Q: The target is a PAS domain S-box protein from Bacteroidota, possibly just one domain of it.

Target sequence: MIDLRESQRVKALLENSPENFEQIIEETSLAICVTNQHGNYSAVNENYLRLYGYERDEMIGASFLIVVPEDDQDRLQDLHDIFMKLKDEIMRNWEVKNKDGHTFTISADAGFSPDIMGQPHKVTFIWPDDESDQRRMRER

Starting nanobody, numbered sequentially along the chain: EVQLVESGGGLVQAGGSLRLSCVASGITFDLNYMAWYRQPPGNERDWVATIANQGSLYADSVKGRFTVSRDNAKNTLYLQMNSLEPEDTATYYCWDWLNGIWGQGTLVTVSS

Modelled complex:
């Protein structure tokens, strides 16, 4: 289960110093992605890359739907759009997939940032449910 | 398993009101990020309203006339429909965004 105290700590840092977002998202055990209003990645941290098995240049600019199983993609895009309108924080367990197509479950929290790169963004905080996926994210 | 059961549909005259209910059951359920859709006869399902943690969204065609709400103690989502028009005639479905589950629907017929 995701540690909400850790996600809240990172949210507070992002609110106070959004210009430092790249460093802020790296200084945590959580996997983090930053998506624009359309759901395209503007930033990810190293934990996120290791968890999903992508290189940074494969993710930046791509849709977050690349980590979403095909049958869920329309629904999750709609949820992203709802979040950008209502700015509600949400914590849920989700089934996701890595680059190889392996599915696993995560718990997630999210926050709205009005001013990363001068634009509104969703910041998603992720913790994988299984210890094996947690270990892979850390690269033991 | 999560299950959704709608009720409260029926025949009503134009200008009238109805309140629809959607009762949720299952091991885990969250009434946030639920929606109402409707399917007019011979047409596709149209989005009506969404309820989230801190707000609600409405289709333009129902703003000011319909209100989505919830009662967490009863695991029930509501749609209050006022000032009904014949074009509101449809089967109304509740939808769980988080689990991707539809209810079976309840028919609303608005006569002139």
């Amino acid at each position: 289960m995701i540690d909400l105290r850790e996600s809240q700590r990172v949210k507070a840092l992002l609110e106070n110093s959004p210009e430092n977002f790249e460093q802020i998202i790296e200084e945590t055990s959580l996997a983090i992605c930053v998506t624009n209003q359309h759901g395209n990645y503007s930033a990810v941290n190293e934990n996120y890359l290791r968890l999903y098995g992508y290189e940074r240049d494969e993710m930046i600019g791509a849709s977050f739907l690349i980590v979403v199983p095909e049958d869920d993609q329309d629904r999750l895009q709609d949820l992203h759009d709802i979040f950008m309108k209502l700015k509600d924080e949400i914590m849920r367990n989700w089934e996701v997939k890595n680059k190889d197509g392996h599915t696993f479950t995560i718990s997630a929290d999210a926050g709205f940032s009005p001013d990363i790169m001068g634009q509104p963004h969703k910041v998603t905080f992720i913790w994988p449910d299984d210890e094996s996926d947690q270990r892979r994210m850390r690269e033991r | 398993e999560v299950q959704l059961v709608e009720s409260g549909g029926g025949l009503v005259q134009a200008g009238g009101s109805l309140r629809l209910s959607c009762v949720a059951s299952g091991i885990t359920f969250d009434l946030n990020y639920m929606a109402w859709y409707r399917q007019p006869p011979g047409n596709e399902r149209d989005w009506v309203a969404t309820i989230a943690n801190q707000g609600s969204l409405y289709a333009d065609s129902v703003k000011g006339r319909f209100t989505v709400s919830r009662d967490n103690a009863k695991n029930t989502l509501y749609l209050q429909m006022n000032s009904l028009e014949p074009e509101d005639t449809a089967t109304y479905y509740c939808w769980d965004w988080l689990n991707g589950i539809w209810g079976q629907g309840t028919l609303v017929t608005v006569s002139s």

A: All structures and binding effects here are computed predictions rather than measurements.

Q: In the first trial, does changing the binder's Tyr33 to Phe and Asn99 to Gly compromise recognition of the target?

A: Yes, predicted recognition is compromised. Tyr33, in CDR1, lies against the target's Leu79, Ile82, Asp88 and Ile90. Phe, lacking the hydroxyl, gains Glu89 but loses the two helix residues, Leu79 and Ile82. The binder's Leu98 also leaves Leu79, while position 99 in CDR3 only grazes the target's Arg75 either way. Reduced hydrophobic contact may explain the loss.

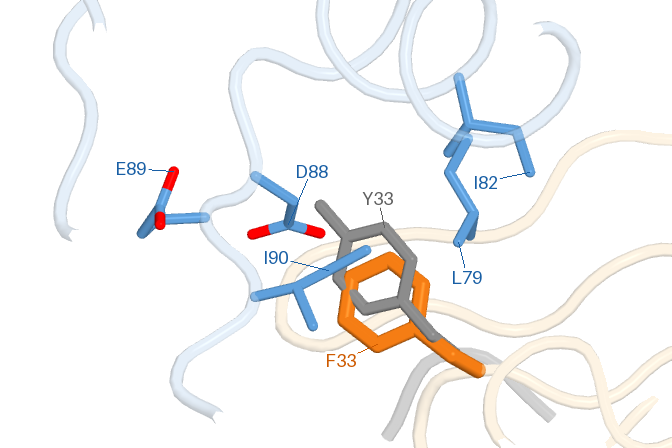
Tyr33 to Phe near the target's Leu79, Ile82, Asp88 and Ile90, with the old side chain gray, the new one orange and target residues blue. These views use one predicted model apiece and draw its polar contacts as dashes; the description keeps to bonds found in a majority of the models.

Q: What's the likely effect of Leu57 to Val with Trp95 to Lys?

A: Likely a large loss in binding. Leu57 in CDR2 covers the target's Ile82 and Leu86, and Trp95 in CDR3 rests against its Arg75. The variant cannot be placed reliably on the target. Val has a shorter reach and Lys could bring positive charge beside an arginine, so either may be responsible.

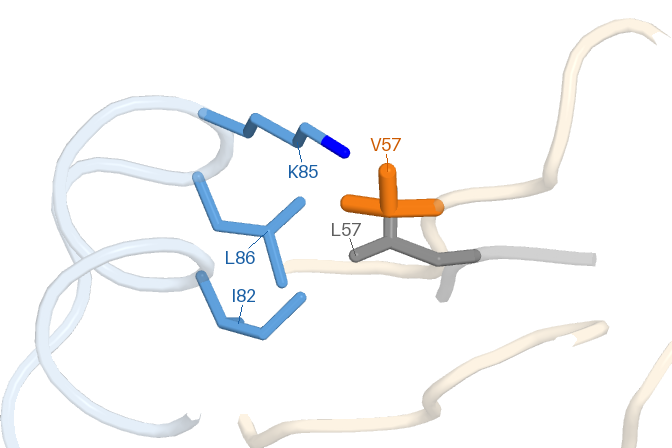
Leu57 to Val, with the target's Ile82, Lys85 and Leu86.

Q: Is the variant with Thr50 to Asp and Gly55 to Asp better, worse or the same as the best design so far?

A: Far worse, by prediction, with no dependable binding position. Both original residues sit in CDR2, Thr50 skimming the target's Ile82 and Gly55 its Leu86 and Asp88. Carboxylates probably suit neither hydrophobic neighbors nor another acid.

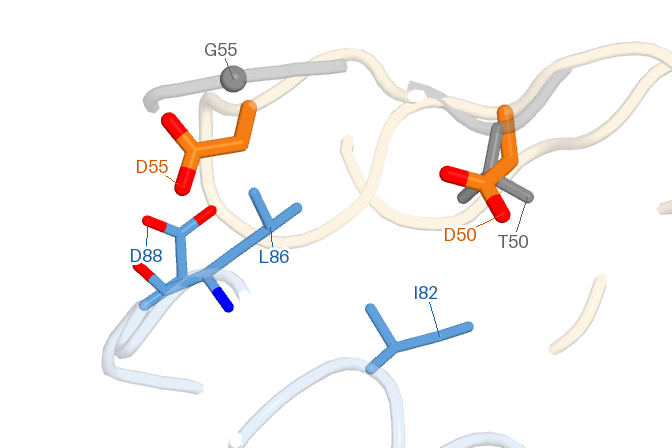
Thr50 to Asp and Gly55 to Asp, laid onto the earlier design's pose, with the target's Ile82, Leu86 and Asp88.

Q: Does Ala52 to His with Trp97 to Arg strengthen binding to the target?

A: No, predicted binding gets much weaker, and the arrangement of the complex becomes uncertain. Trp97 in CDR3 lies along the target's helix at Asp78, Leu79 and Ile82, its backbone hydrogen bonding to Arg75. Arg would trade that broad ring for a flexible, charged chain. His might also crowd the spot where Ala52, in CDR2, brushes the target's Leu86 and Asp88.

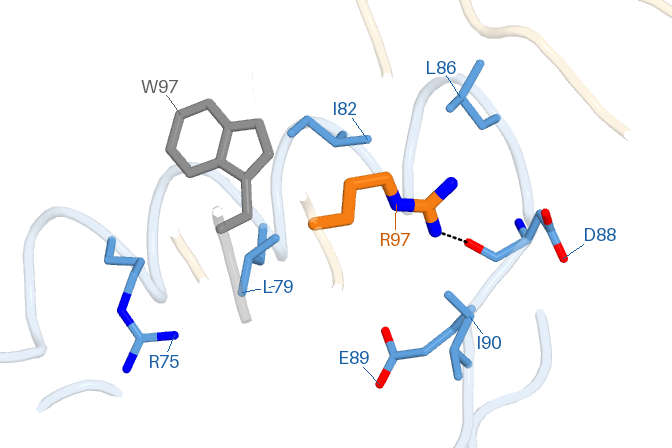
Trp97 to Arg, with target residues including Arg75, Leu79 and Ile82.

Q: Do Gln54 to Asn and Leu98 to Glu compromise recognition?

A: Yes, recognition is expected to suffer. In CDR3, Glu98 keeps the backbone hydrogen bond to the target's Arg75, but exchanges leucine's contacts with Leu79, Arg92 and Trp94 for one with Met91. In CDR2, Asn54 still touches the target's Asp88, but its hydrogen bond goes to the backbone of Leu86 instead. The binder's Thr50 gains contact with Ile82. Losing leucine's nonpolar surface is a plausible cost.

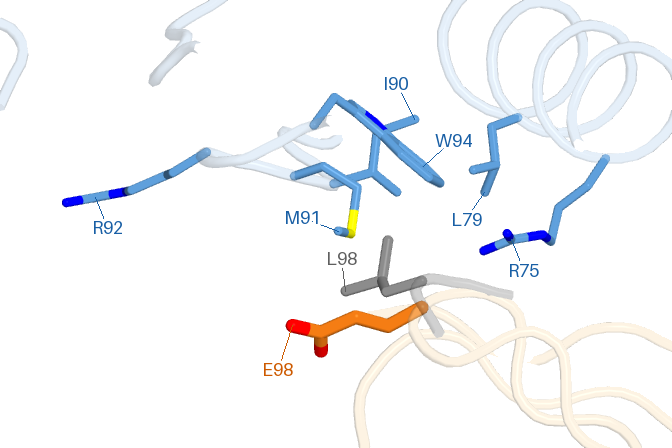
Leu98 to Glu, with the target's Arg75, Leu79, Met91, Arg92 and Trp94.

Q: What's the likely effect of Leu57 to Tyr together with Leu98 to Tyr?

A: Likely a steep drop in binding, with no credible model of the complex. Leu57 normally meets the target's Ile82 and Leu86, and Leu98 fits against its Leu79, Arg92 and Trp94. A larger, rigid ring may be too bulky at one or both sites.

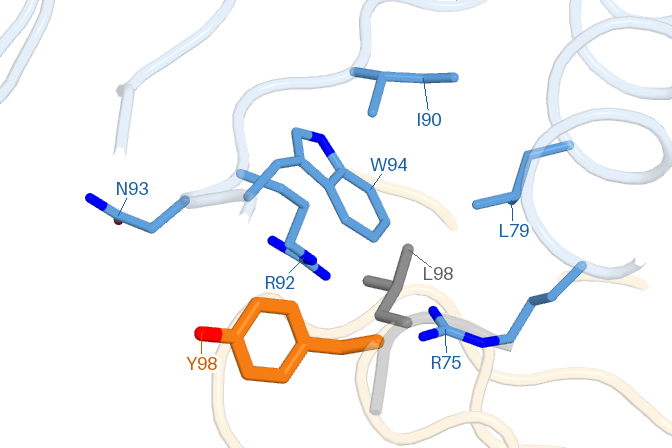
Leu98 to Tyr, with the target's Arg75, Leu79, Arg92 and Trp94.

Q: With Gln54 to Asn and Trp97 to Tyr, is binding better, worse or the same?

A: Better, as modelled, so both replacements carry forward. Tyr97 keeps tryptophan's contacts with the target's Asp78, Leu79 and Ile82 and the backbone bond to Arg75. Asn54 keeps glutamine's backbone bond to the target's Asp88. Elsewhere, the binder's Thr50 takes over from Leu57 against Ile82, and Leu98 leaves Trp94. The smaller side chains may let the loops settle better, though these contacts neither explain the gain clearly nor single out one replacement.

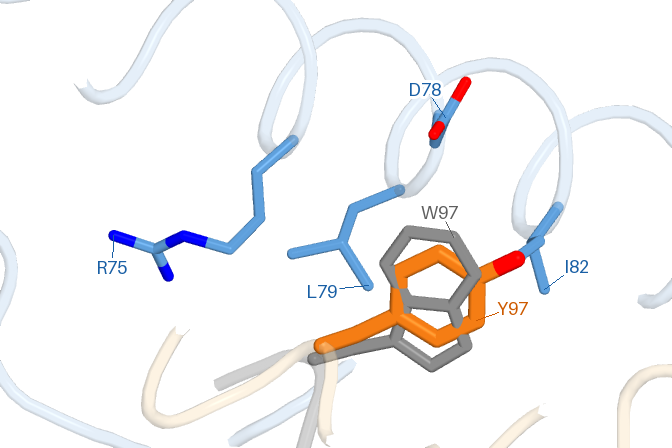
Trp97 to Tyr, with the target's Arg75, Asp78, Leu79 and Ile82.

Q: Does Thr50 to Trp with Asn99 to Asp strengthen binding?

A: No, computed binding is far weaker than for the best design so far, and no trustworthy complex emerges. Thr50 now sits against the target's Ile82, where Trp may lack room. Asn99 only skims the target's Arg75 and Arg92. An acid might seem to suit those arginines, but this pairing shows no benefit.

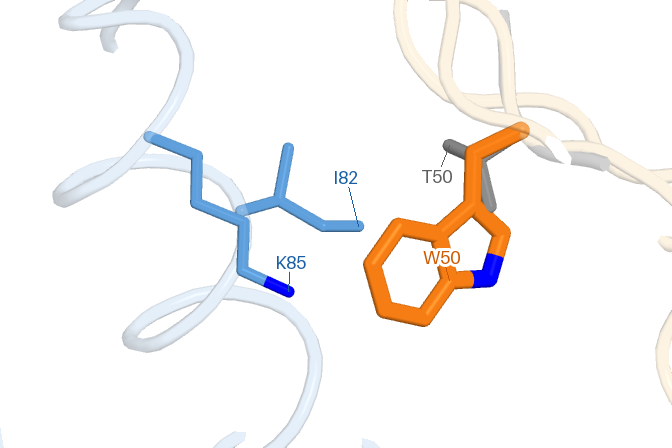
Thr50 to Trp, with the target's Ile82 and Lys85.

Q: Do Ala52 to Met and Tyr97 to Phe compromise recognition?

A: Yes, severely, according to the prediction. Met52 presses against the target's Ile82, Leu86 and Asp88, which Ala only brushes, and the binder's Asn54 gains a hydrogen bond to the backbone of Leu86. However, Thr50 loses Ile82, and Phe97 loses Asp78 while keeping tyrosine's other contacts. Met may be wedging the surfaces apart, or the missing hydroxyl may matter. Added contacts do not guarantee a better fit.

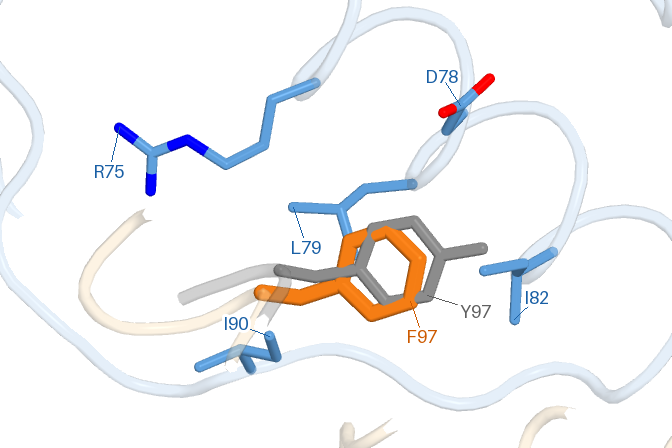
Tyr97 to Phe, with the target's Arg75, Asp78, Leu79 and Ile82.

Q: What's the likely effect of Asn54 to Asp and Leu98 to Ile?

A: Likely no real change in binding, so neither is kept. Asp54 retains the backbone bond to the target's Asp88 but no longer packs against it. Ile98 retains the backbone bond to the target's Arg75 and the contact with Arg92, while losing Ile90. Backbone bonds depend little on side chain identity, which may explain the tolerance.

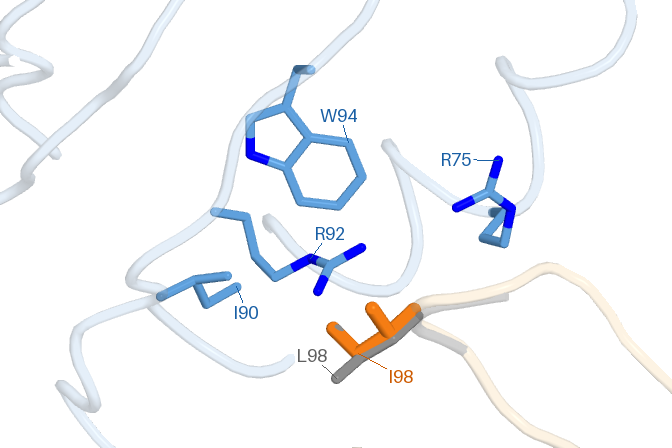
Leu98 to Ile, with the target's Arg75, Ile90 and Arg92.

Q: Is Trp95 to Gly with Leu98 to Ile better, worse or the same as the best design so far?

A: Much worse, the prediction says. Gly95 makes no lasting contact where Trp leans on the target's Arg75. Ile98 preserves leucine's interactions with the target's Arg75, Ile90 and Arg92, and is tolerated in the previous trial, so suspicion falls on Gly95. An aromatic ring makes a good partner for arginine and may also support CDR3.

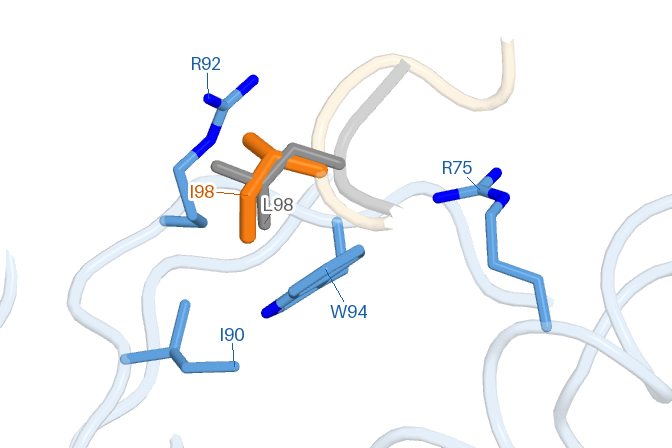
Leu98 to Ile in this variant, with the target's Arg75, Ile90 and Arg92.

Q: Does Phe29 to Gly with Tyr33 to His strengthen binding?

A: Yes, it strengthens predicted binding, and both CDR1 replacements carry forward. Position 29 has no consistent target contact before or after. Tyr33, by this stage, hydrogen bonds to the target's Asp88, including its backbone, and touches Ile90. His gives up those bonds, stays against both residues and adds Leu79. The compact ring may fit better between helix and loop, or Gly29 may help indirectly by changing the shape of CDR1.

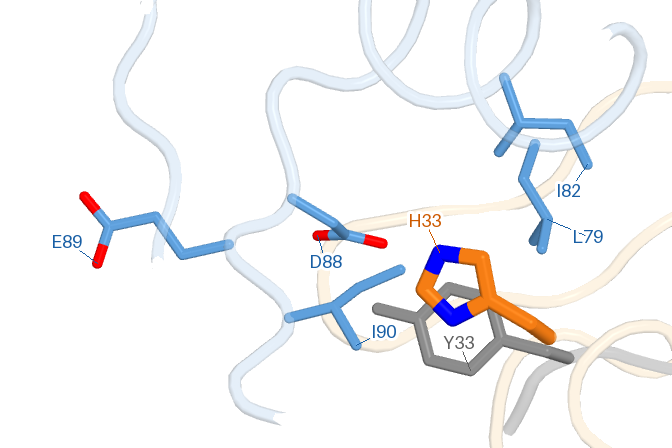
Tyr33 to His, with the target's Leu79, Asp88 and Ile90.

Q: Do Ser56 to Val and Asn99 to Thr compromise recognition?

A: Yes, predicted recognition falls sharply, leaving the binder without a clear position. Ser56 in CDR2 hardly reaches the target's Leu86, and Asn99 is similarly marginal at its Arg75 and Arg92, so the contacts don't explain this. Both new side chains branch close to the backbone and might distort their loops.

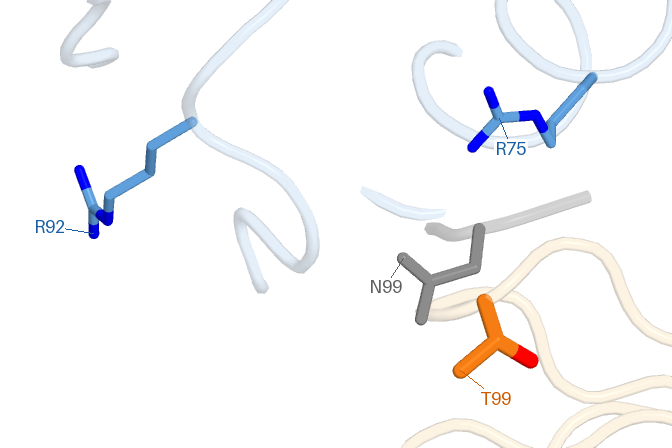
Asn99 to Thr, with the target's Arg75 and Arg92.

Q: What's the likely effect of His33 to Trp and Leu98 to Val?

A: Likely a loss in binding. Trp33 adds the target's Ile82 and Glu89 to histidine's contacts. Val98 keeps the backbone bonds that Leu now makes to the target's Arg75 and Arg92, but of leucine's packing against Leu79, Ile90 and Arg92, only Ile90 remains. Val may be too short, or Trp too large.

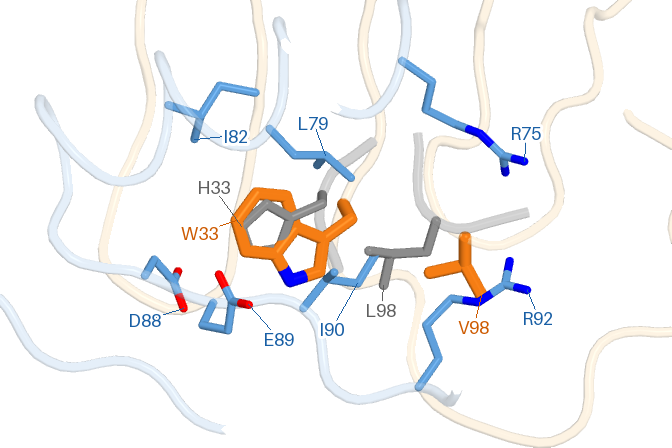
His33 to Trp and Leu98 to Val, with the target's Leu79, Ile82, Glu89, Ile90 and Arg92.

Q: Does Tyr97 to Ala with Asn99 to Met leave binding better, worse or the same?

A: Far worse in the prediction, which finds no convincing complex. Ala cannot span the target's Asp78, Leu79 and Ile82 as Tyr does, and that seems the likeliest cause. Met's effect, at the fringe near the target's Arg75 and Arg92, cannot be separated out.

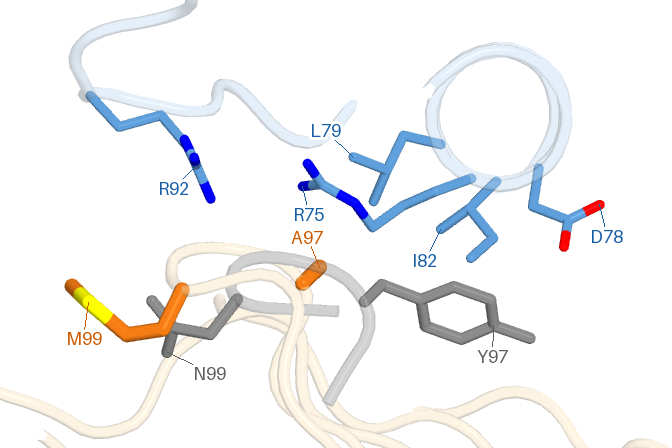
Tyr97 to Ala and Asn99 to Met, with the target's Arg75, Asp78, Leu79, Ile82 and Arg92.

Q: Does Asn53 to Ala with Asn99 to His strengthen binding?

A: No, expected binding gets much weaker. In CDR2, Ala53 keeps the backbone bond to the target's Asp88 but loses asparagine's packing there, and neighboring Asn54 loses its own backbone bond to Asp88. His99 grazes only the target's Arg92, no longer Arg75. Asn53 may help hold CDR2 against the target's loop.

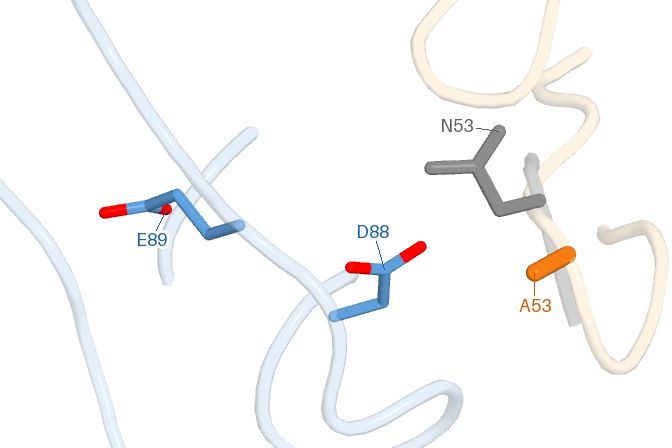
Asn53 to Ala, with the target's Asp88 and Glu89.

Q: Which design is best overall?

A: The one carrying Phe29 to Gly, Tyr33 to His, Gln54 to Asn and Trp97 to Tyr. It is predicted to bind far better than the start, with a confidently modelled interface.

Final sequence: EVQLVESGGGLVQAGGSLRLSCVASGITGDLNHMAWYRQPPGNERDWVATIANNGSLYADSVKGRFTVSRDNAKNTLYLQMNSLEPEDTATYYCWDYLNGIWGQGTLVTVSS

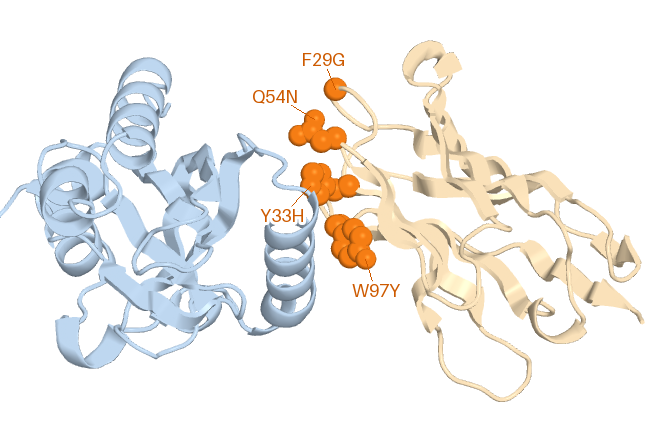
The whole final complex, with the target pale blue, the binder pale orange and side chains that differ from the start as orange spheres.

Q: What does this target want from a binder?

A: The predictions favor aromatic side chains along the target's helix, with the binder's Trp95 against Arg75 and Tyr97 across Asp78, Leu79 and Ile82. Leu98, or possibly Ile, supplies a medium-sized hydrophobic group toward the target's Ile90 and Arg92, while the backbone at 97 and 98 bonds to Arg75.

At the target's loop, they favor a compact ring, His33, against Asp88 and Ile90, and the short polar Asn53 and Asn54, whose backbones bond to Asp88. The binder's Thr50 and Ala52 seem best kept small, with Leu57 covering the target's Lys85 and Leu86.

The predictions disfavor bulk at binder positions 50 and 52, charge beside the hydrophobic patch, and removal of the rings at 95 or 97. Every variant replacing Asn99 also fares worse, despite its faint contacts. Because all replacements come in pairs, these preferences at single positions remain inferences.